A cysteine flanked by an alanine and two glycines sits in one loop of the site studied here, a stretch with little side-chain bulk around it. The target is a HicB family antitoxin from Paracraurococcus ruber, which may be shown as a single domain; antitoxins of this family typically neutralise a partner toxin, HicA. The binder is a minibinder of 68 residues. All structures and binding effects below are computed, not measured, so whether any design truly binds is unknown.

Target sequence: MRTFERTYLYPLDVVVGPDVIIITCPDIPEMVACGGDDLAASVHAADDVLVSVLSGYVEGGRAIPVPSPAVGRPIARLPTQMVAKLLLHDVMLIDGVSDQRLAALLGVDRDTVRHLRAPMHSSTVGAIGEAFRAIGLRLVIAAHSVAATEDTAD

Starting binder: HMTAVEEIRQLYLDRAEYFRELAETEPGDAERFRRYAEHFERMAELVAAGDRAGMERETDAYFRELAR

The two are predicted to dock like this:
């Protein structure tokens, strides 16, 4: 009955200069990536910047911005494990679940929860799934076609 | 009619102003937002100077700041 669903598919705006490509995200003002003259490499580098920015949102206890519609723009790629951790973060914010409360529910120390929540720290899918169960949810995973979510020329 | 360099410089200055204003209204994160603003001000100077290597170094430092 209760469902939390987020895709975390962020569109990127690209500004091409003479010797540099600048990539921004309309939903995330902190996100300004500076790349070289290779668009594909620049978009890949922008993914890393977005990972760092969103990690800061988690550490700062801030809600993760809701993505705008892509409207033909490239979509930043986030690691799948990170997406699951972003969802956990948003659920914990909505439900008012502290790190201390989650640690108690899981029977682990606070450092274990901090690592589990840290978007750039590696955790098993099983550990992330147990965190959702501890707060009364079941993590359900779906896959979406990336091509179907983009407005590309047909 | 702005050139691509002028457009990018203005983008950086707009971001800097955004974070300087945010630092005034968000005291718990004000120092972090001031550091972000300073980053964007430095990038605006670097792009105007055509200092590509400086822009890369500054972006790498910013990336590490964001990852903390």
């Amino acid at each position: 009955m209760r469902t939390f669903e987020r895709t975390y598919l962020y569109p990127l705006d690209v500004v091409v200069g003479p010797d540099v490509i600048i990539i921004t995200c309309p939903d995330i003002p902190e996100m300004v990536a500076c790349g070289g003259d290779d668009l594909a490499a620049s978009v890949h580098a922008a993914d890393d910047v977005l990972v760092s920015v969103l990690s800061g949102y988690v550490e700062g206890g801030r809600a993760i911005p809701v993505p705008s519609p892509a409207v033909g723009r490239p979509i930043a790629r986030l690691p799948t494990q990170m997406v699951a951790k972003l969802l956990l973060h948003d659920v914990m914010l909505i439900d008012g679940v502290s790190d201390q409360r989650l640690a108690a529910l899981l029977g682990v120390d606070r450092d274990t929860v901090r690592h589990l929540r840290a978007p750039m720290h590696s955790s098993t899918v099983g550990a992330i799934g147990e965190a959702f169960r501890a707060i009364g949810l079941r993590l359900v995973i779906a896959a979406h076609s990336v091509a179907a979510t983009e407005d590309t020329a047909d | 009619h702005m050139t691509a360099v002028e457009e990018i410089r203005q983008l950086y200055l707009d971001r800097a102003e955004y974070f300087r204003e945010l630092a005034e209204t968000e005291p718990g994160d004000a120092e972090r937002f001031r550091r972000y603003a300073e980053h964007f001000e430095r990038m605006a100077e670097l792009v105007a100077a055509g200092d590509r290597a400086g822009m890369e170094r500054e972006t790498d430092a910013y990336f590490r700041e964001l990852a903390r």

The cysteine is Cys34 of the target. Around it lie the loop residues Pro18, Asp19, Pro29, Glu30 and Val32, the strand residues Val15 and Ile22, and a helix carrying Val49, Ser52 and Val53. The site is thus mostly nonpolar, with acidic groups at Asp19, Glu30 and Asp37 and a basic one at Arg62. The starting binder has no reliable modelled pose, so its own contacts cannot be read. Each trial mutates the best design so far.

Trial 1 puts glycine in place of Ala67, on the binder's third helix. It ranks about level with the start, which is kept. Neither version gives a pose firm enough to show what residue 67 does, so the contacts offer no explanation. The change itself is small: one methyl group is removed.

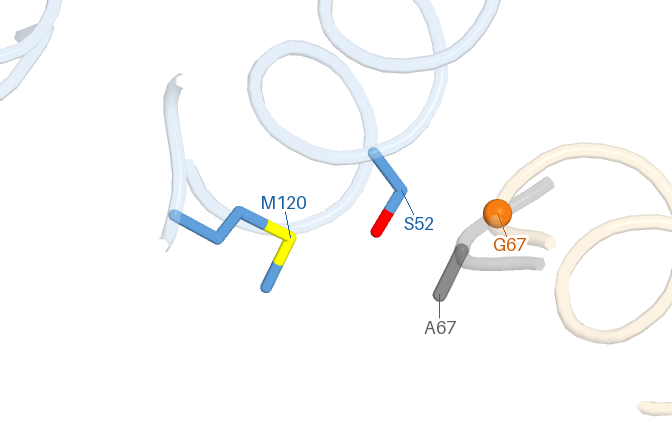
Close-up of glycine in place of Ala67, with the old side chain in gray, the new one in orange and the target's Ser52 and Met120 in blue. Only one of the repeated predictions is pictured each time, with dashes for its possible hydrogen bonds; a bond that most other predictions lack is treated as absent in the text.

Trial 2 puts leucine in place of Ala44, on the second helix. The mutant ranks far higher in silico and becomes the best design so far. Leu44 has no steady contact with the target, so the gain does not come from a visible new touch at this position. A larger nonpolar side chain may help the binder hold its own shape, but that is only an inference.

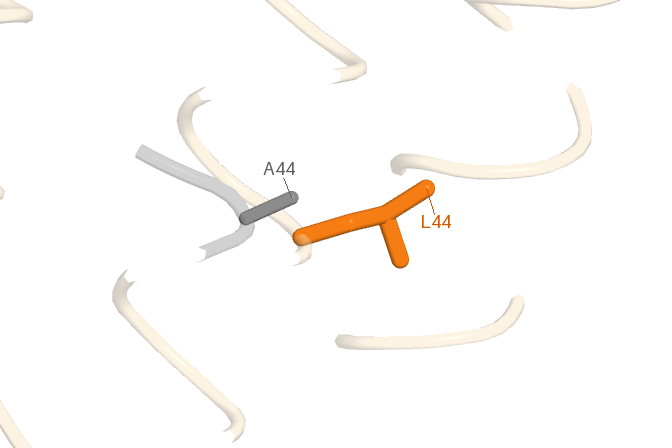
Close-up of leucine in place of Ala44, where no target residue is close enough to be drawn.

Trial 3 pairs two mutations: arginine in place of Tyr12 on the first helix, and phenylalanine in place of Tyr62 on the third. The predicted effect is strongly negative, and the pair is dropped. Before the change, Tyr12 rests against the target's Ile22, while the Tyr62 side chain hydrogen-bonds to the backbone of Glu30 and lies against that residue. The mutant has no dependable pose. Phenylalanine lacks the hydroxyl needed for that hydrogen bond, and arginine brings charge to a nonpolar neighbor; either could contribute, and the trial cannot separate them.

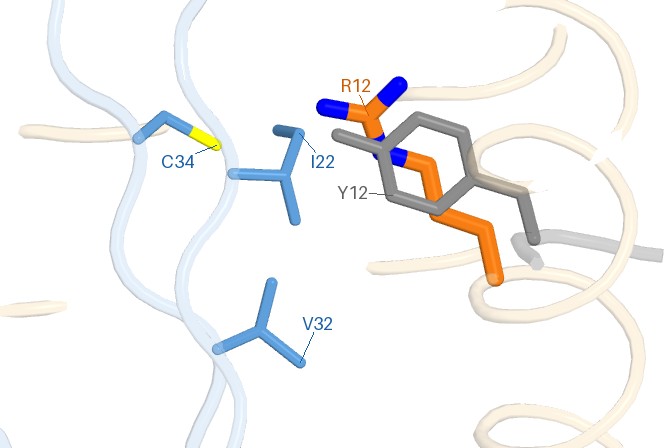
Close-up of arginine in place of Tyr12, with the target's Ile22, Val32 and Cys34.

Trial 4 tests leucine in place of Phe19, on the first helix. It underperforms the best design so far by a wide margin and is not kept. Both side chains pack against the target's Pro29 and Glu30. Elsewhere, Leu11 gains contact with Ile22 and Arg15 gains a hydrogen bond to Thr24, while Ala67 loses its contact with Ser52. The listed contacts do not account for so large a drop.

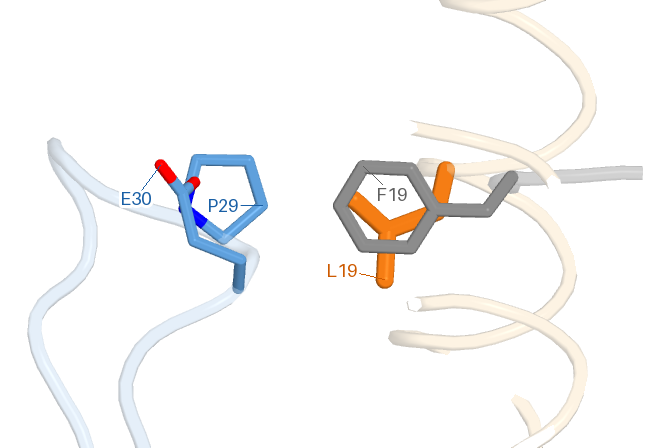
Close-up of leucine in place of Phe19, with the target's Pro29 and Glu30.

Trial 5 combines leucine in place of Ala4 with methionine in place of Glu7, both on the first helix. The double mutant ranks worse, so the best design so far stands. Ala4 packs against Gly17 of the target; Leu4 reaches Val15, Gly17, Pro18 and Val20, but only lightly. Glu7 has a slight contact with Val15, and Met7 has no steady one. More nonpolar bulk does not turn into firm packing here, and the two mutations cannot be judged apart.

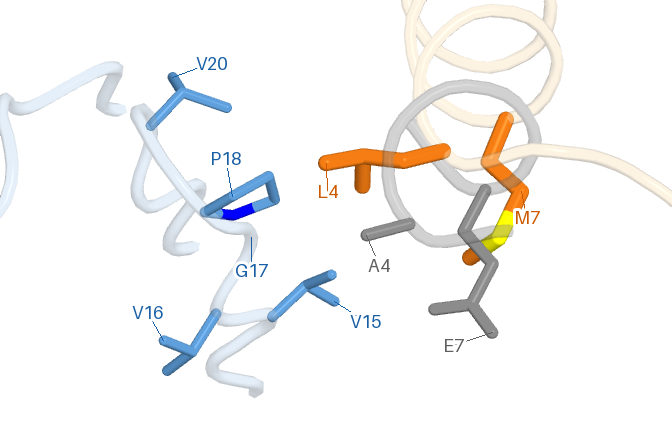
Close-up of leucine in place of Ala4 and methionine in place of Glu7, with the target's Val15, Val16, Gly17, Pro18 and Val20.

Trial 6 places isoleucine at position 40 of the second helix, in place of Phe40. This is predicted to diminish binding greatly, and the mutation is rejected. Phe40 packs against the target's Glu30 and Val32, whereas the isoleucine version has no trustworthy pose. A plausible reading is that isoleucine, smaller and not aromatic, cannot cover the same surface.

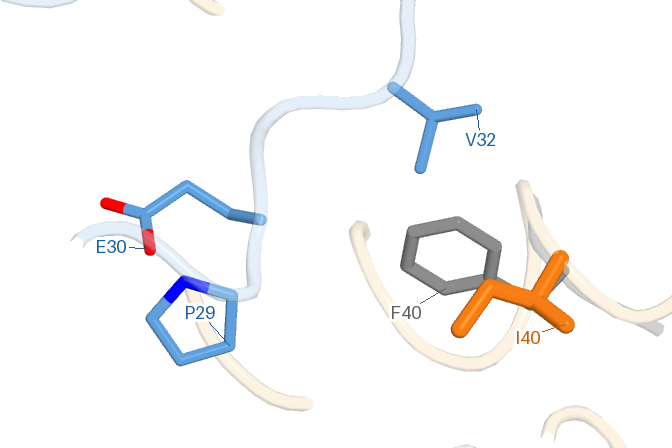
Close-up of isoleucine in place of Phe40, laid onto the earlier design's pose, with the target's Pro29, Glu30 and Val32.

Trial 7 returns to position 67, now with glutamate in place of Ala67. The mutant ranks far lower, and alanine stays. In the best design so far, Ala67 sits against Ser52 on the target's helix; with glutamate, no pose can be relied on. A longer, charged side chain probably fits poorly where a small one rests close to the target.

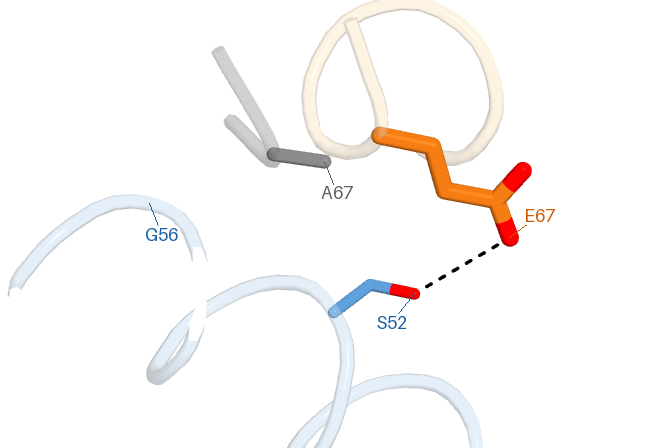
Close-up of glutamate in place of Ala67, with the target's Ser52 and Gly56.

Trial 8 makes two mutations on the first helix: glutamine in place of Leu11 and aspartate in place of Tyr18. In silico, the pair falls far behind the best design so far and is discarded. Leu11 packs against the target's Thr24 and Tyr18 against Pro29, but the mutant's pose is too uncertain to show replacements for either contact. Both mutations trade a largely nonpolar surface for a polar or charged one, a likely cost, though its split between them is unknown.

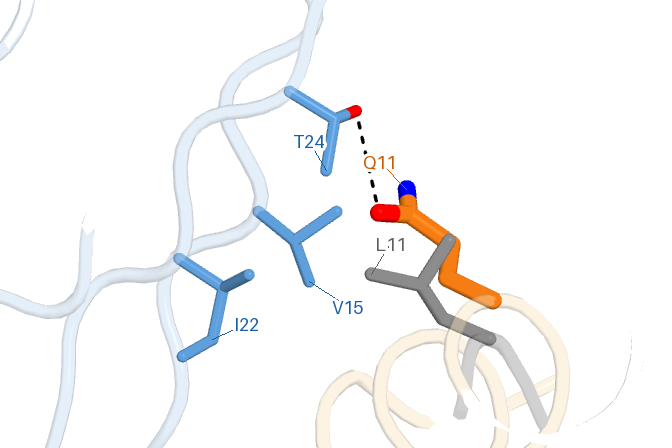
Close-up of glutamine in place of Leu11, with the target's Val15, Ile22 and Thr24.

Trial 9 joins lysine in place of Arg52 with alanine in place of Phe63, both on the third helix. The pair is predicted to boost binding by a large margin, and it is carried forward. Arg52 forms a salt bridge with the target's Asp19; Lys52 instead packs on Val20. Phe63 covers Val32, Ala33 and Val49, while Ala63 keeps only Val49 but adds a hydrogen bond from its own backbone to Ser52. Glu7, Leu11 and Met55 also gain contacts, with Val15, Val32 and Cys34. The smaller residue at 63 may allow a closer fit, but the two mutations arrive together and share the result.

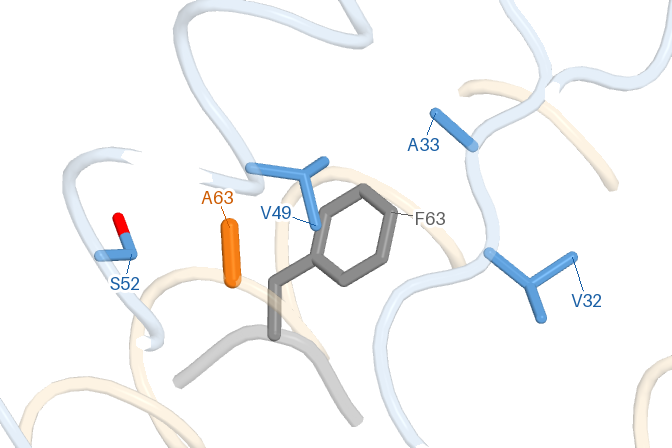
Close-up of alanine in place of Phe63, with the target's Val32, Ala33, Val49 and Ser52.

Trial 10 brings glutamine in place of Glu7, on the first helix, and phenylalanine in place of Val47, on the second. The predicted effect is positive, and this becomes the best design so far. Contact between residue 7 and the target's Val15 weakens. Val47 has no steady target contact, but Phe47 packs on Val20. That new nonpolar contact is a reasonable source of the gain, although the part played by Gln7 is not isolated.

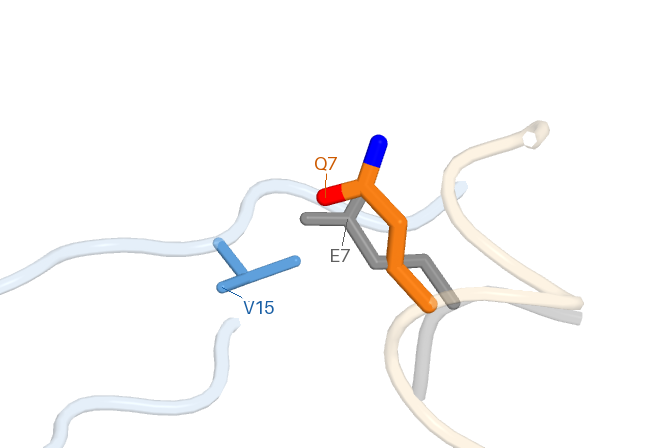
Close-up of glutamine in place of Glu7, with the target's Val15.

Trial 11 sets valine in place of Arg15 and tyrosine in place of Phe19, both on the first helix. Together they rank worse, and neither is kept. The Arg15 side chain hydrogen-bonds to the backbone of the target's Pro29 and packs on that residue; Val15 packs on Val32 instead. Phe19 touches Pro29 and Glu30, but Tyr19 only Glu30. Tyr18 gains a hydrogen bond to Glu30, while Tyr36 and Tyr62 lose their packing there. Valine cannot make Arg15's side-chain hydrogen bond, which may explain part of the loss.

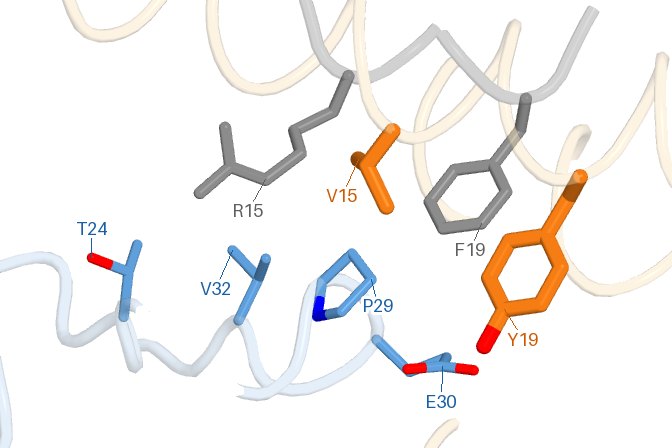
Close-up of valine in place of Arg15 and tyrosine in place of Phe19, with the target's Thr24, Pro29, Glu30 and Val32.

Trial 12 swaps in asparagine in place of Val5, near the start of the first helix. It ranks about the same, so the best design so far does not change. Both side chains pack against the target's Pro18. The similar size of valine and asparagine may be why this contact survives the change in polarity.

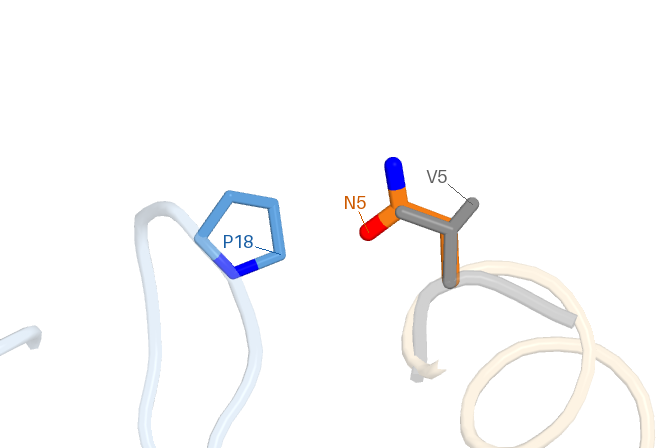
Close-up of asparagine in place of Val5, with the target's Pro18.

Trial 13 has methionine in place of Phe19 on the first helix and tyrosine in place of Phe47 on the second. The double mutant neither outperforms nor underperforms clearly, and it is not adopted. Met19 still packs on the target's Pro29 and Glu30, and Tyr47 still packs on Val20, though Met55 loses its own contact with Val20. Retained packing at both mutated positions fits the level result.

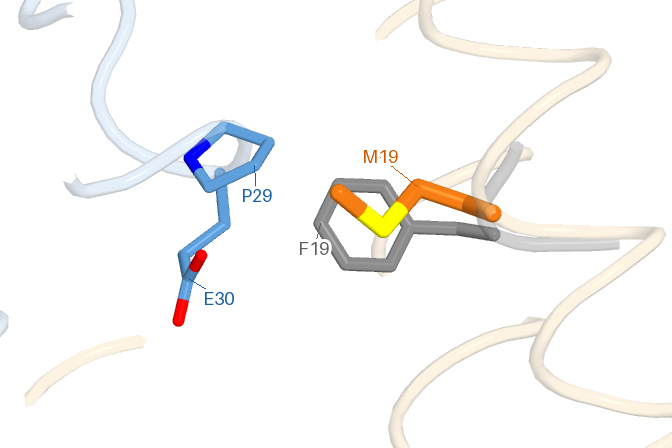
Close-up of methionine in place of Phe19, with the target's Pro29 and Glu30.

Trial 14 tries leucine in place of Val5, on the first helix, with glutamine in place of Arg32, on the second. The pair ranks lower and is set aside. Leu5 keeps the packing on the target's Pro18. Arg32 lies near the target's Arg62, a pairing of like charges; Gln32 removes that charge but touches Gly56 and Arg62 only lightly. Farther away, Tyr62 and Leu66 lose contact with Glu30, and Ala67 with Ser52. Those losses may matter more than any relief of repulsion, but their cause is unclear.

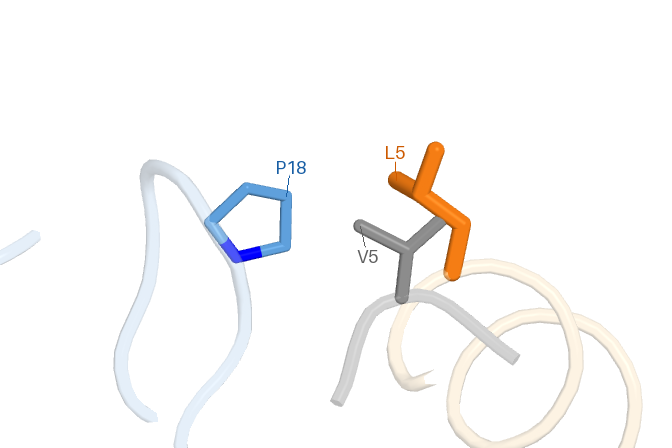
Close-up of leucine in place of Val5, with the target's Pro18.

Trial 15 tests arginine in place of Lys52 and glutamine in place of Met55, both on the third helix. The predicted effect is strongly negative, and the best design so far holds. Lys52 packs on the target's Asp19 and Val20 and forms a salt bridge with Asp37; Arg52 only grazes Asp19 and Gly36. Met55 packs on Val20 and Cys34, and Gln55 keeps only Cys34. Glu56 also loses Gly35 and Gly36. Lost salt bridging and nonpolar packing are both likely contributors, with no way to divide the blame.

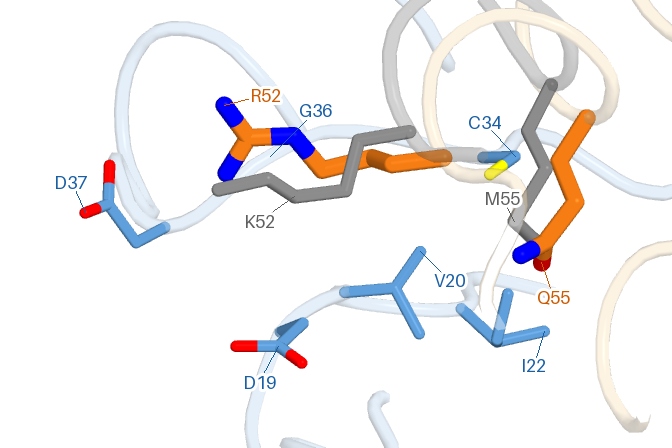
Close-up of arginine in place of Lys52 and glutamine in place of Met55, with the target's Asp19, Val20, Ile22, Cys34, Gly36 and Asp37.

Trial 16 combines lysine in place of Tyr18 on the first helix with phenylalanine in place of Leu66 on the third. It ranks about the same, and the best design so far is retained. Lys18 still packs on the target's Pro29, perhaps through the nonpolar part of its chain. Leu66 touches Glu30, Ser52 and Val53, while Phe66 keeps only Ser52. Asp29 of the binder gains a salt bridge with the target's Arg62, but Tyr62 and Ala67 lose contacts. These gains and losses may roughly cancel.

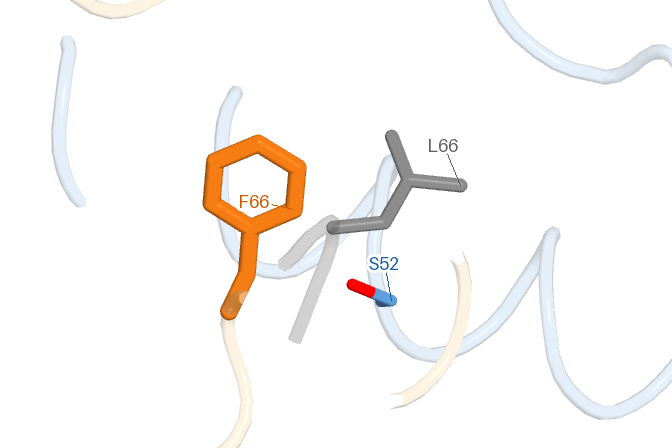
Close-up of phenylalanine in place of Leu66, with the old binder laid onto the new pose and the target's Ser52.

The overall best is the design from trial 10, which carries Gln7, Leu44, Phe47, Lys52 and Ala63. It ranks far above the start and has a confident predicted interface.

Final binder: HMTAVEQIRQLYLDRAEYFRELAETEPGDAERFRRYAEHFERMLELFAAGDKAGMERETDAYARELAR

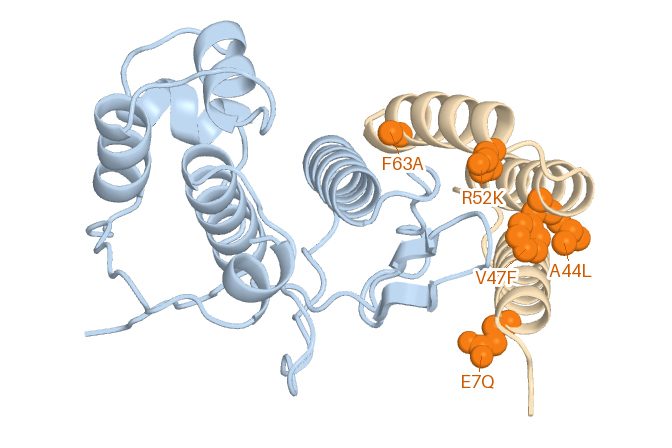
The whole final complex, with the target in pale blue, the binder in pale orange and the side chains that differ from the start as orange spheres.

The predictions favor a binder that lays nonpolar and aromatic side chains over this site and adds a few well-placed polar contacts. On the first helix, Leu11 faces Thr24 and Val32, while Tyr18 and Phe19 cover Pro29. Position 18 seems to accept lysine; aspartate appears only in a losing pair. Position 19 is particular: leucine alone is far worse, methionine is level in a pair, and tyrosine appears in a worse one. Arg15 is worth keeping for its hydrogen bond to the Pro29 backbone, though its value is not isolated. Position 5 tolerates asparagine against Pro18.

On the second helix, Phe40 should stay aromatic rather than become isoleucine, and an aromatic residue at 47 suits Val20. Leucine at 44 helps greatly without steady target contact. On the third helix, the favored set is Lys52 near Asp19 and Asp37, nonpolar Met55 against Val20 and Cys34, Tyr62 bonded to the Glu30 backbone, and small residues at 63 and 67 beside Ser52. What to avoid most clearly is glutamate at 67; polar replacements at 11 and 55 are also suspect, though each was tested only alongside another mutation.